# Minibinder design against dephospho-CoA kinase

The target was dephospho-CoA kinase from an Elusimicrobiota bacterium, the enzyme that catalyses the last step of coenzyme A synthesis.

Target sequence: MRLSTKAAAGLAALRRRKLLVGLTGPIGAGKSAALEEFARLGAFTVSADELARAVLTSPACYSRISKQFGPRVFLPDGSLDRKKLAAKVFRDRTARKKLESLLHPLIIEETIALISTTPKKTAIVDAPLLFETGLERHLHLTVCVTAPGKTRRRRCSGRGWPQGEFEARERAQLPAGEKEARADITLDNSGSRAALRARVKTLYGFLKITAER

Starting binder, 94 residues: MDEERRERRKEILRDILGLEDDEMVEKVLRLAERLGEFMDEFNDKNAKRLLKKFLERYDLEMTYEEFKEKLKEYFKKLREEEERERRRRRRRRR

Folding the sequences together gives this model.
């Protein structure tokens, strides 16, 4: 089991009061656009970037990160250099798995804390490692944002990445087909922004009925 | 807004589902009203998984297959009621 007893109890308590939805999708599929639309419609949303930033800017993890990765991933003022840390683990599977294991409990604690403070009845969470950690078992529903690999690569092309970076980042994650197969709902984003917005609106209309107790 | 039609639809659905809880019948009616739009934008696999989650969340004592057949029966009866209403209105105008 990857979740602590405390984390599982926290999620169980939240599930009684709110509809909890996990959002996932491969790189370049458009998870941020989907999250923005859910938020516009009235859902509480939490992105993977917000969660990572919250955890990595808190000193709670610094001694363990320093022990595991050395002091050189910190800036002179003592704060964590997120870019150096990301670079150090991105192409090193063993290092990446160690960091993920270190951060996962903290990410879950932060997720629970954020959802606990909102009055909104539906929470859409883009949690890192949704399926890899078994977090999905503690949520009501999972949604995978999808787009063809060629489309996803094209959408990433303006990011200034070196050659092969898209493929490297994709290899570091659960395969896109596996995310689609394991998720309850596939949210297609192969087309326009307007088409995505319509699909999110349709899905959210259904979720609101389900969220009512 | 036609409140008479909505109450009639709830009566049809209540009979088909065998449910006494008016709030649950109302929830299923609202779900049925959105199902066509959902099927236009999503596929059968997505609809099946979503309906299973609905059944689980509200502890409805039926399988997905039973629920699906009851919804099909509801839509069939709704169409038949609408056809009968059109014929009745035409006869009264003649």

The target site combined a C-terminal helix bearing Arg199, Thr202, Phe206, Ile209 and Thr210 with strand residues Leu141 and Ile185 and loop residues His140 and Asp184. The binder faced it with its second and third helices. All structures and outcomes here were computed, and none was measured experimentally. Each trial mutated the current lead, initially the starting binder, and was compared with it.

## 1. R49E + F54Y

The pair ranked far lower and was dropped. Binder Arg49, in helix 3, had hydrogen-bonded to the backbone of target Ala181 and Ala183. Glutamate lost those bonds and put a negative charge beside target Asp184. Tyr54 packed more closely on target Ile209 and Thr210 than phenylalanine had. The charge reversal was the likelier culprit, though neither mutation was isolated.

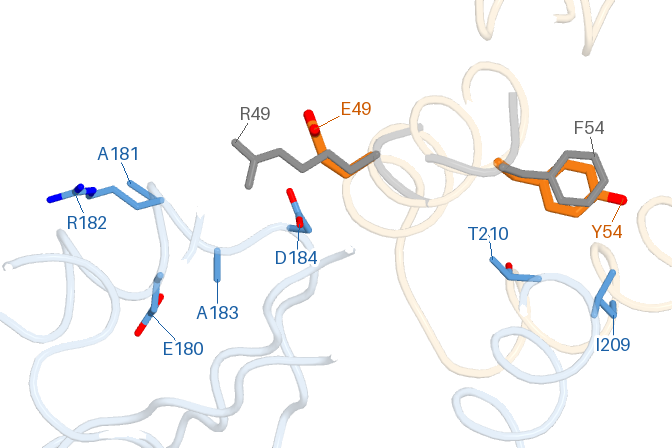
R49E + F54Y near target Ala181, Asp184 and Thr210, with old side chains gray, new ones orange and target residues blue. Only one of the repeated predictions is pictured each time, with dashes for its possible hydrogen bonds; the discussion ignores those that don't recur across predictions.

## 2. L50F

Predicted affinity was higher, and this variant became the current lead. Like leucine before it, Phe50 in helix 3 lay against target Leu141 and Phe206, but the larger ring probably filled this hydrophobic patch better. Nearby, binder Phe54 gained packing on target Thr210.

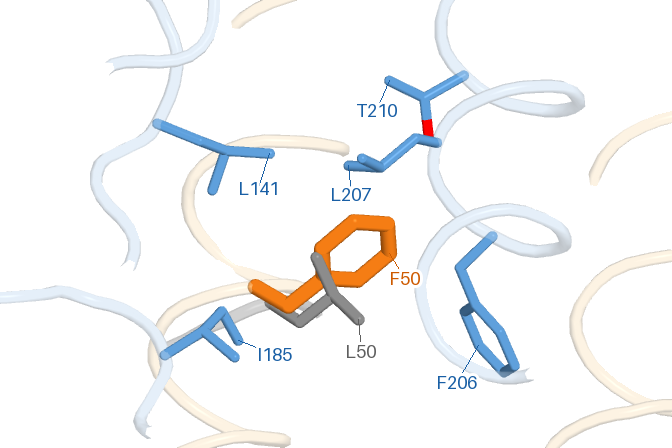
L50F with target Leu141, Ile185 and Phe206.

## 3. T63S

This variant ranked much worse and was discarded. Binder Thr63 sat in a loop without lasting target contact, yet the serine variant could not be placed reliably on the target. The contacts offered no explanation.

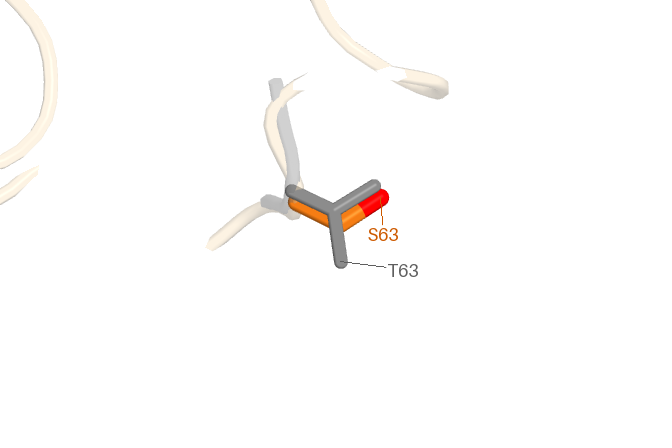
T63S, overlaid on the earlier design's pose, with no target residue close enough to draw.

## 4. F50I + Y58R

Predicted binding was much weaker, so the current lead stayed. Binder Ile50 touched target Ile185, Phe206 and Leu207 but no longer Leu141. At position 58, also in helix 3, arginine added backbone hydrogen bonds while giving up tyrosine's packing on target Thr210 and Arg213. Losing either ring could have been responsible.

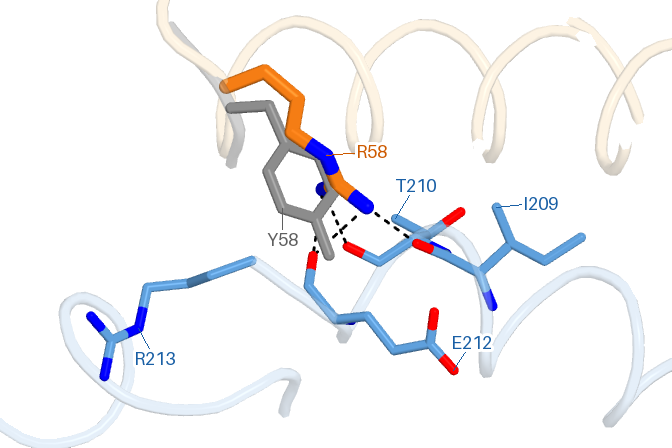
Y58R near target Ile209, Thr210 and Glu212, with the old binder overlaid on the new pose.

## 5. L19V

The mutation was expected to hurt considerably and was not kept. Neither leucine nor valine at this binder loop position held a target contact. Some contacts slipped elsewhere, including binder Phe54 on target Thr210, so an indirect effect on the fold was possible.

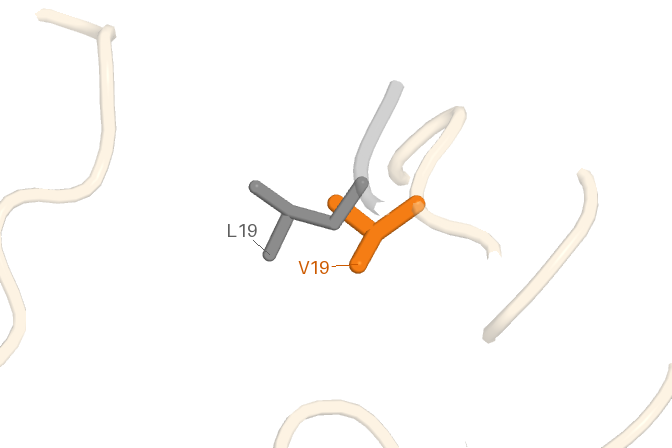
L19V, with no target residue close enough to draw.

## 6. R49K

Lysine ranked lower and was set aside. It kept the positive charge, the packing on target Asp184 and the hydrogen bond to the Ala183 backbone, but lost the bond to Ala181. Arginine's broad guanidinium group apparently bridged these backbone carbonyls better than an amine could.

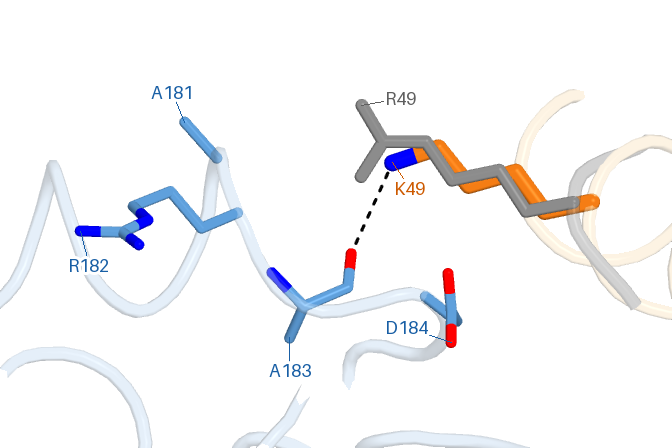
R49K with target Ala181, Ala183 and Asp184.

## 7. R30Y

Predicted affinity was lower, leaving the current lead unchanged. Binder Arg30, in helix 2, had rested on target Ile209 and formed a salt bridge with Glu212. Tyrosine spread over target Gly205, Phe206 and Ile209, but the extra packing seemingly did not repay the lost charge pair.

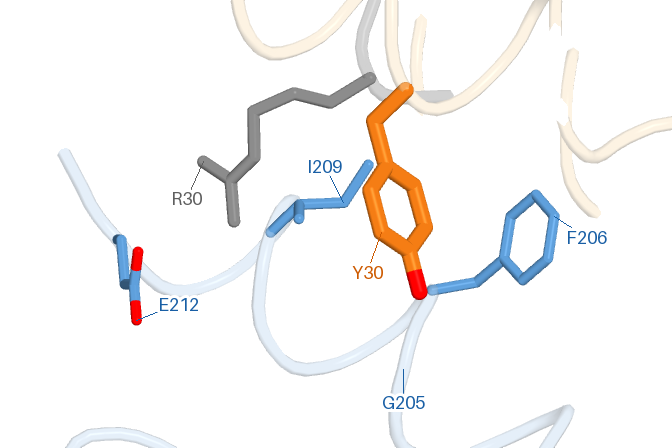
R30Y with target Gly205, Phe206, Ile209 and Glu212.

## 8. F38Y + K45L

Together these ranked far worse and were dropped. Binder Phe38, in helix 2, had packed against target Phe206, while Lys45 in helix 3 only grazed target Glu180 and Ala181. The variant had no dependable binding pose. A hydroxyl may have suited the nonpolar contact poorly, but K45L could also have contributed.

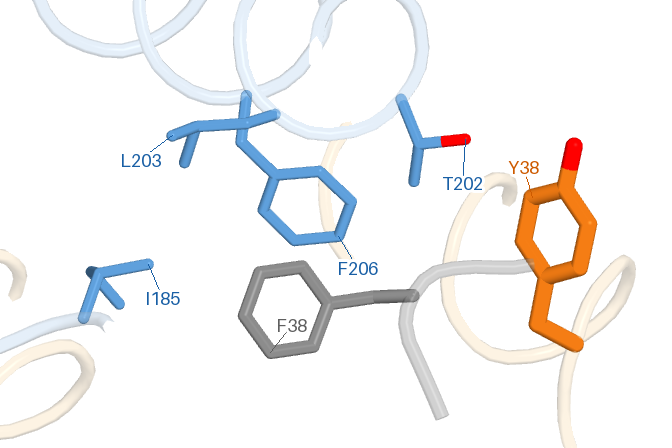
F38Y, overlaid on the earlier design's pose, near target Ile185, Leu203 and Phe206.

## 9. E37A

Alanine made predicted binding much weaker and was not retained. Binder Glu37, in helix 2, had both hydrogen-bonded to target Thr202 and packed against it. Alanine could not form that side-chain bond and scarcely reached the threonine, which probably explained the loss.

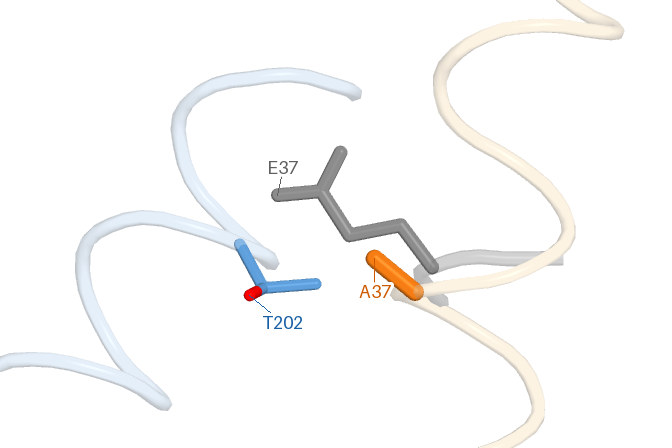
E37A with target Thr202.

## 10. K53Q + Y58F

This combination ranked much lower and was discarded. Binder Lys53, in helix 3, had formed a salt bridge with target Asp184, bonded to the His140 backbone and lain against Leu141. Glutamine removed its charge, while Phe58 lacked the hydroxyl of a tyrosine that had bonded to the target Thr210 backbone. No reliable pose emerged, so the new contacts were unknown.

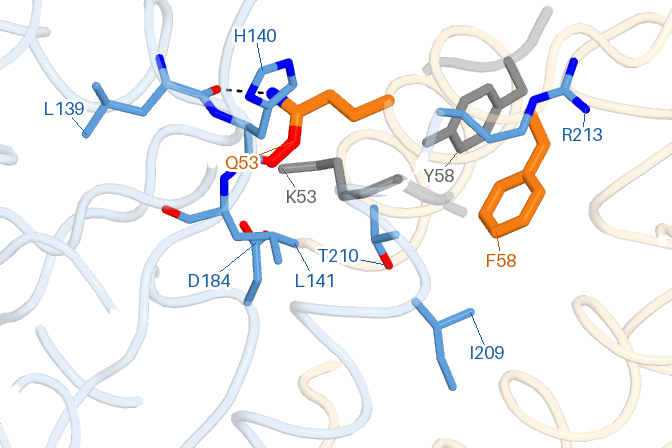
K53Q + Y58F with target His140, Leu141, Asp184 and Thr210.

## 11. R30E + K53V

The pair was expected to hurt and was not carried forward. Binder Glu30 still touched target Ile209 but lost the salt bridge to Glu212. Val53 packed on target His140, Leu141 and Thr210 but lost the salt bridge to Asp184. Either missing charge pair could have mattered.

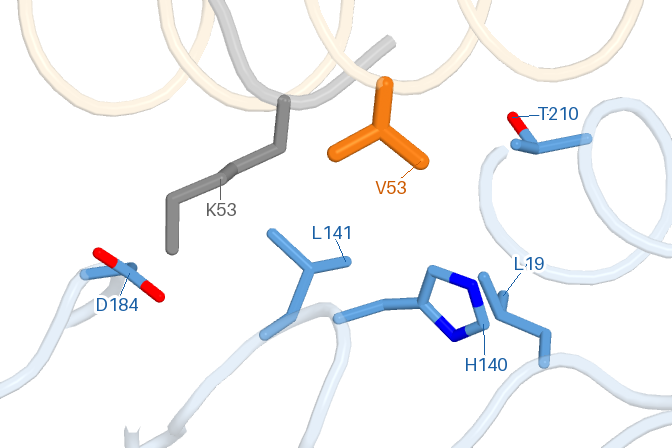
K53V with target His140, Leu141, Asp184 and Thr210.

## 12. L31F + F50L

Predicted affinity was far lower, and the current lead stood. Binder Phe31, in helix 2, met target Phe206 just as leucine had. The restored Leu50 kept its contact with Phe206 but here missed target Leu141. Undoing L50F likely contributed, while the effect of L31F remained unresolved.

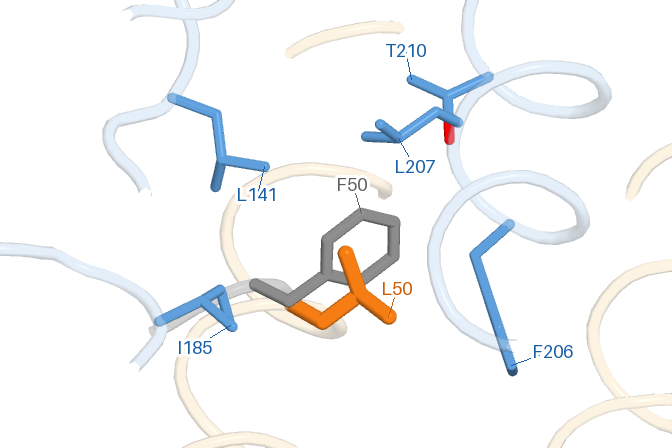
F50L with target Leu141, Ile185 and Phe206.

## 13. F50P + R57Y

These mutations ranked far worse and were dropped. Binder Pro50 lost target Leu141 and may have distorted helix 3. Further along that helix, Arg57 had hydrogen-bonded to target His140 and the backbone of Arg15 and Thr210, whereas tyrosine only rested on Ala211. Both were plausible causes.

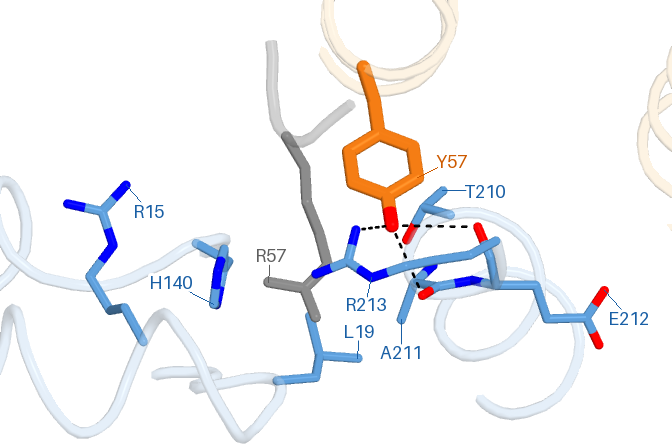
R57Y with target Arg15, His140, Thr210 and Ala211.

## 14. E41H + Y58F

Predicted binding was stronger, and both mutations entered the current lead. In helix 2, binder His41 gave up glutamate's salt bridge with target Arg199, kept packing on Arg199 and Thr202, and also reached Ala198. Phe58 lost the hydrogen bond to the target Thr210 backbone and packed on Thr210 and Glu212 instead of Thr210 and Arg213. Better packing may have outweighed the lost polar bonds, but neither mutation could be credited alone. The result also pointed toward K53Q as the problem in trial 10.

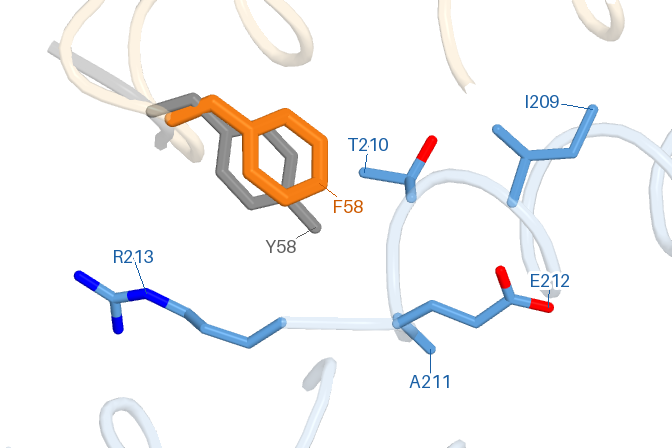
Y58F with target Thr210, Glu212 and Arg213.

## 15. F50A

Alanine ranked far lower and was not kept. It still touched target Phe206 but no longer reached Leu141, probably leaving a gap where the binder's ring had been. This agreed with trial 2, where the larger side chain was favored.

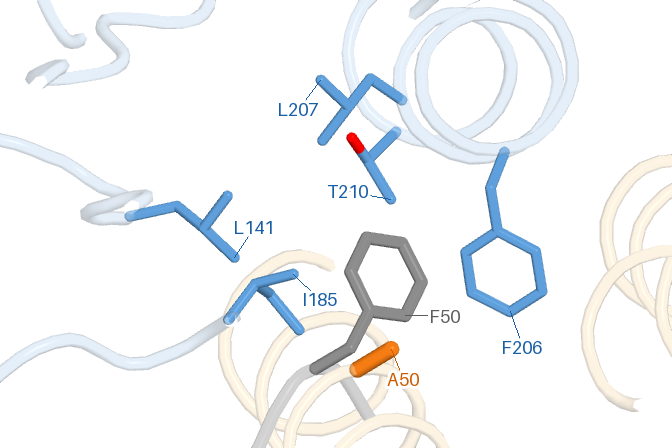
F50A with target Leu141, Ile185 and Phe206.

## 16. R49K

On the updated lead, this mutation was expected to hurt greatly and was again set aside. As in trial 6, lysine held the bond to the target Ala183 backbone but lost Ala181. Binder Asn46 also lost its bond to the target Asp184 backbone both times, suggesting that arginine helped seat this region.

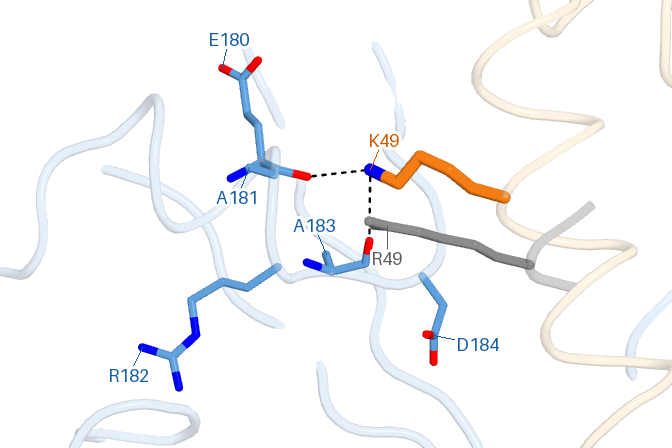
R49K with target Ala181, Ala183 and Asp184.

## 17. F38L

Predicted affinity was much lower, so leucine was discarded. Binder Phe38 had lain against target Phe206, and without it the complex could not be modelled with confidence. Hydrophobicity alone seemed insufficient, and trial 8 was also consistent with a preference for an unmodified phenyl ring.

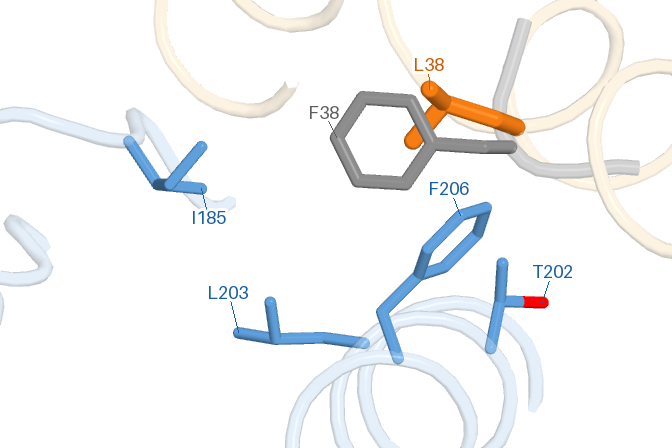
F38L with target Ile185, Thr202, Leu203 and Phe206.

## 18. F50A + R86G

The pair ranked much worse and was dropped. Binder Ala50 again kept target Phe206 and lost Leu141. Position 86, in helix 4, had no persistent target contact as either arginine or glycine. F50A alone had caused a large drop, so it was enough to explain this one.

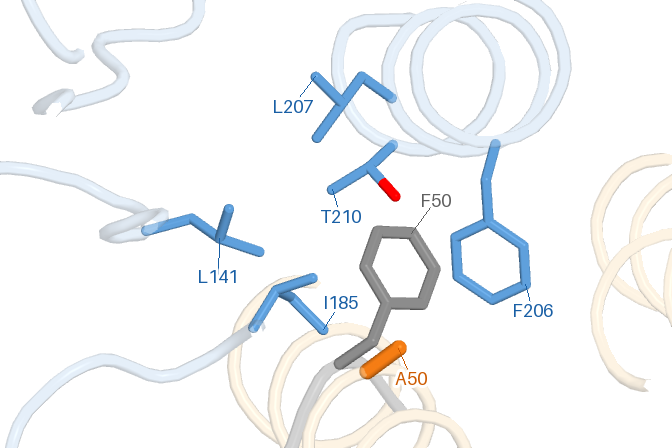
F50A with target Leu141, Phe206 and Leu207.

## Best design and target preferences

The best design came from trial 14 and carried E41H + L50F + Y58F. It ranked far higher than the starting binder, with a confidently predicted interface.

Final sequence: MDEERRERRKEILRDILGLEDDEMVEKVLRLAERLGEFMDHFNDKNAKRFLKKFLERFDLEMTYEEFKEKLKEYFKKLREEEERERRRRRRRRR

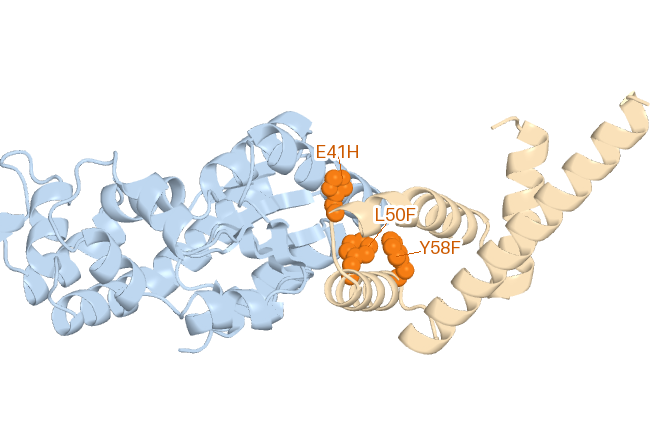
The final complex, with the target pale blue, the binder pale orange and side chains that differ from the start as orange spheres.

The predictions favored an aromatic core, with binder Phe50 spanning target Leu141 and Phe206, and Phe38 also against Phe206. Binder Phe42 covered target Ile185, Leu187 and Leu203, though it was never varied. Rings at binder positions 41 and 58, histidine and phenylalanine, were favored as a pair.

Around that core, the predictions favored specific polar side chains: binder Arg49 for the target Ala181 and Ala183 backbone, Glu37 for Thr202 and Arg30 for Glu212. Binder Lys53, paired with target Asp184, and Arg57, bonded to His140, also looked worth keeping, although they were only changed alongside other mutations.

The changes to avoid, by these predictions, were shrinking Phe38 or Phe50, replacing Arg49 even with lysine, shortening Glu37 and removing the positive charges facing target Asp184 and Glu212. Even conservative changes at binder loop residues Leu19 and Thr63, away from the interface, were strongly disfavored.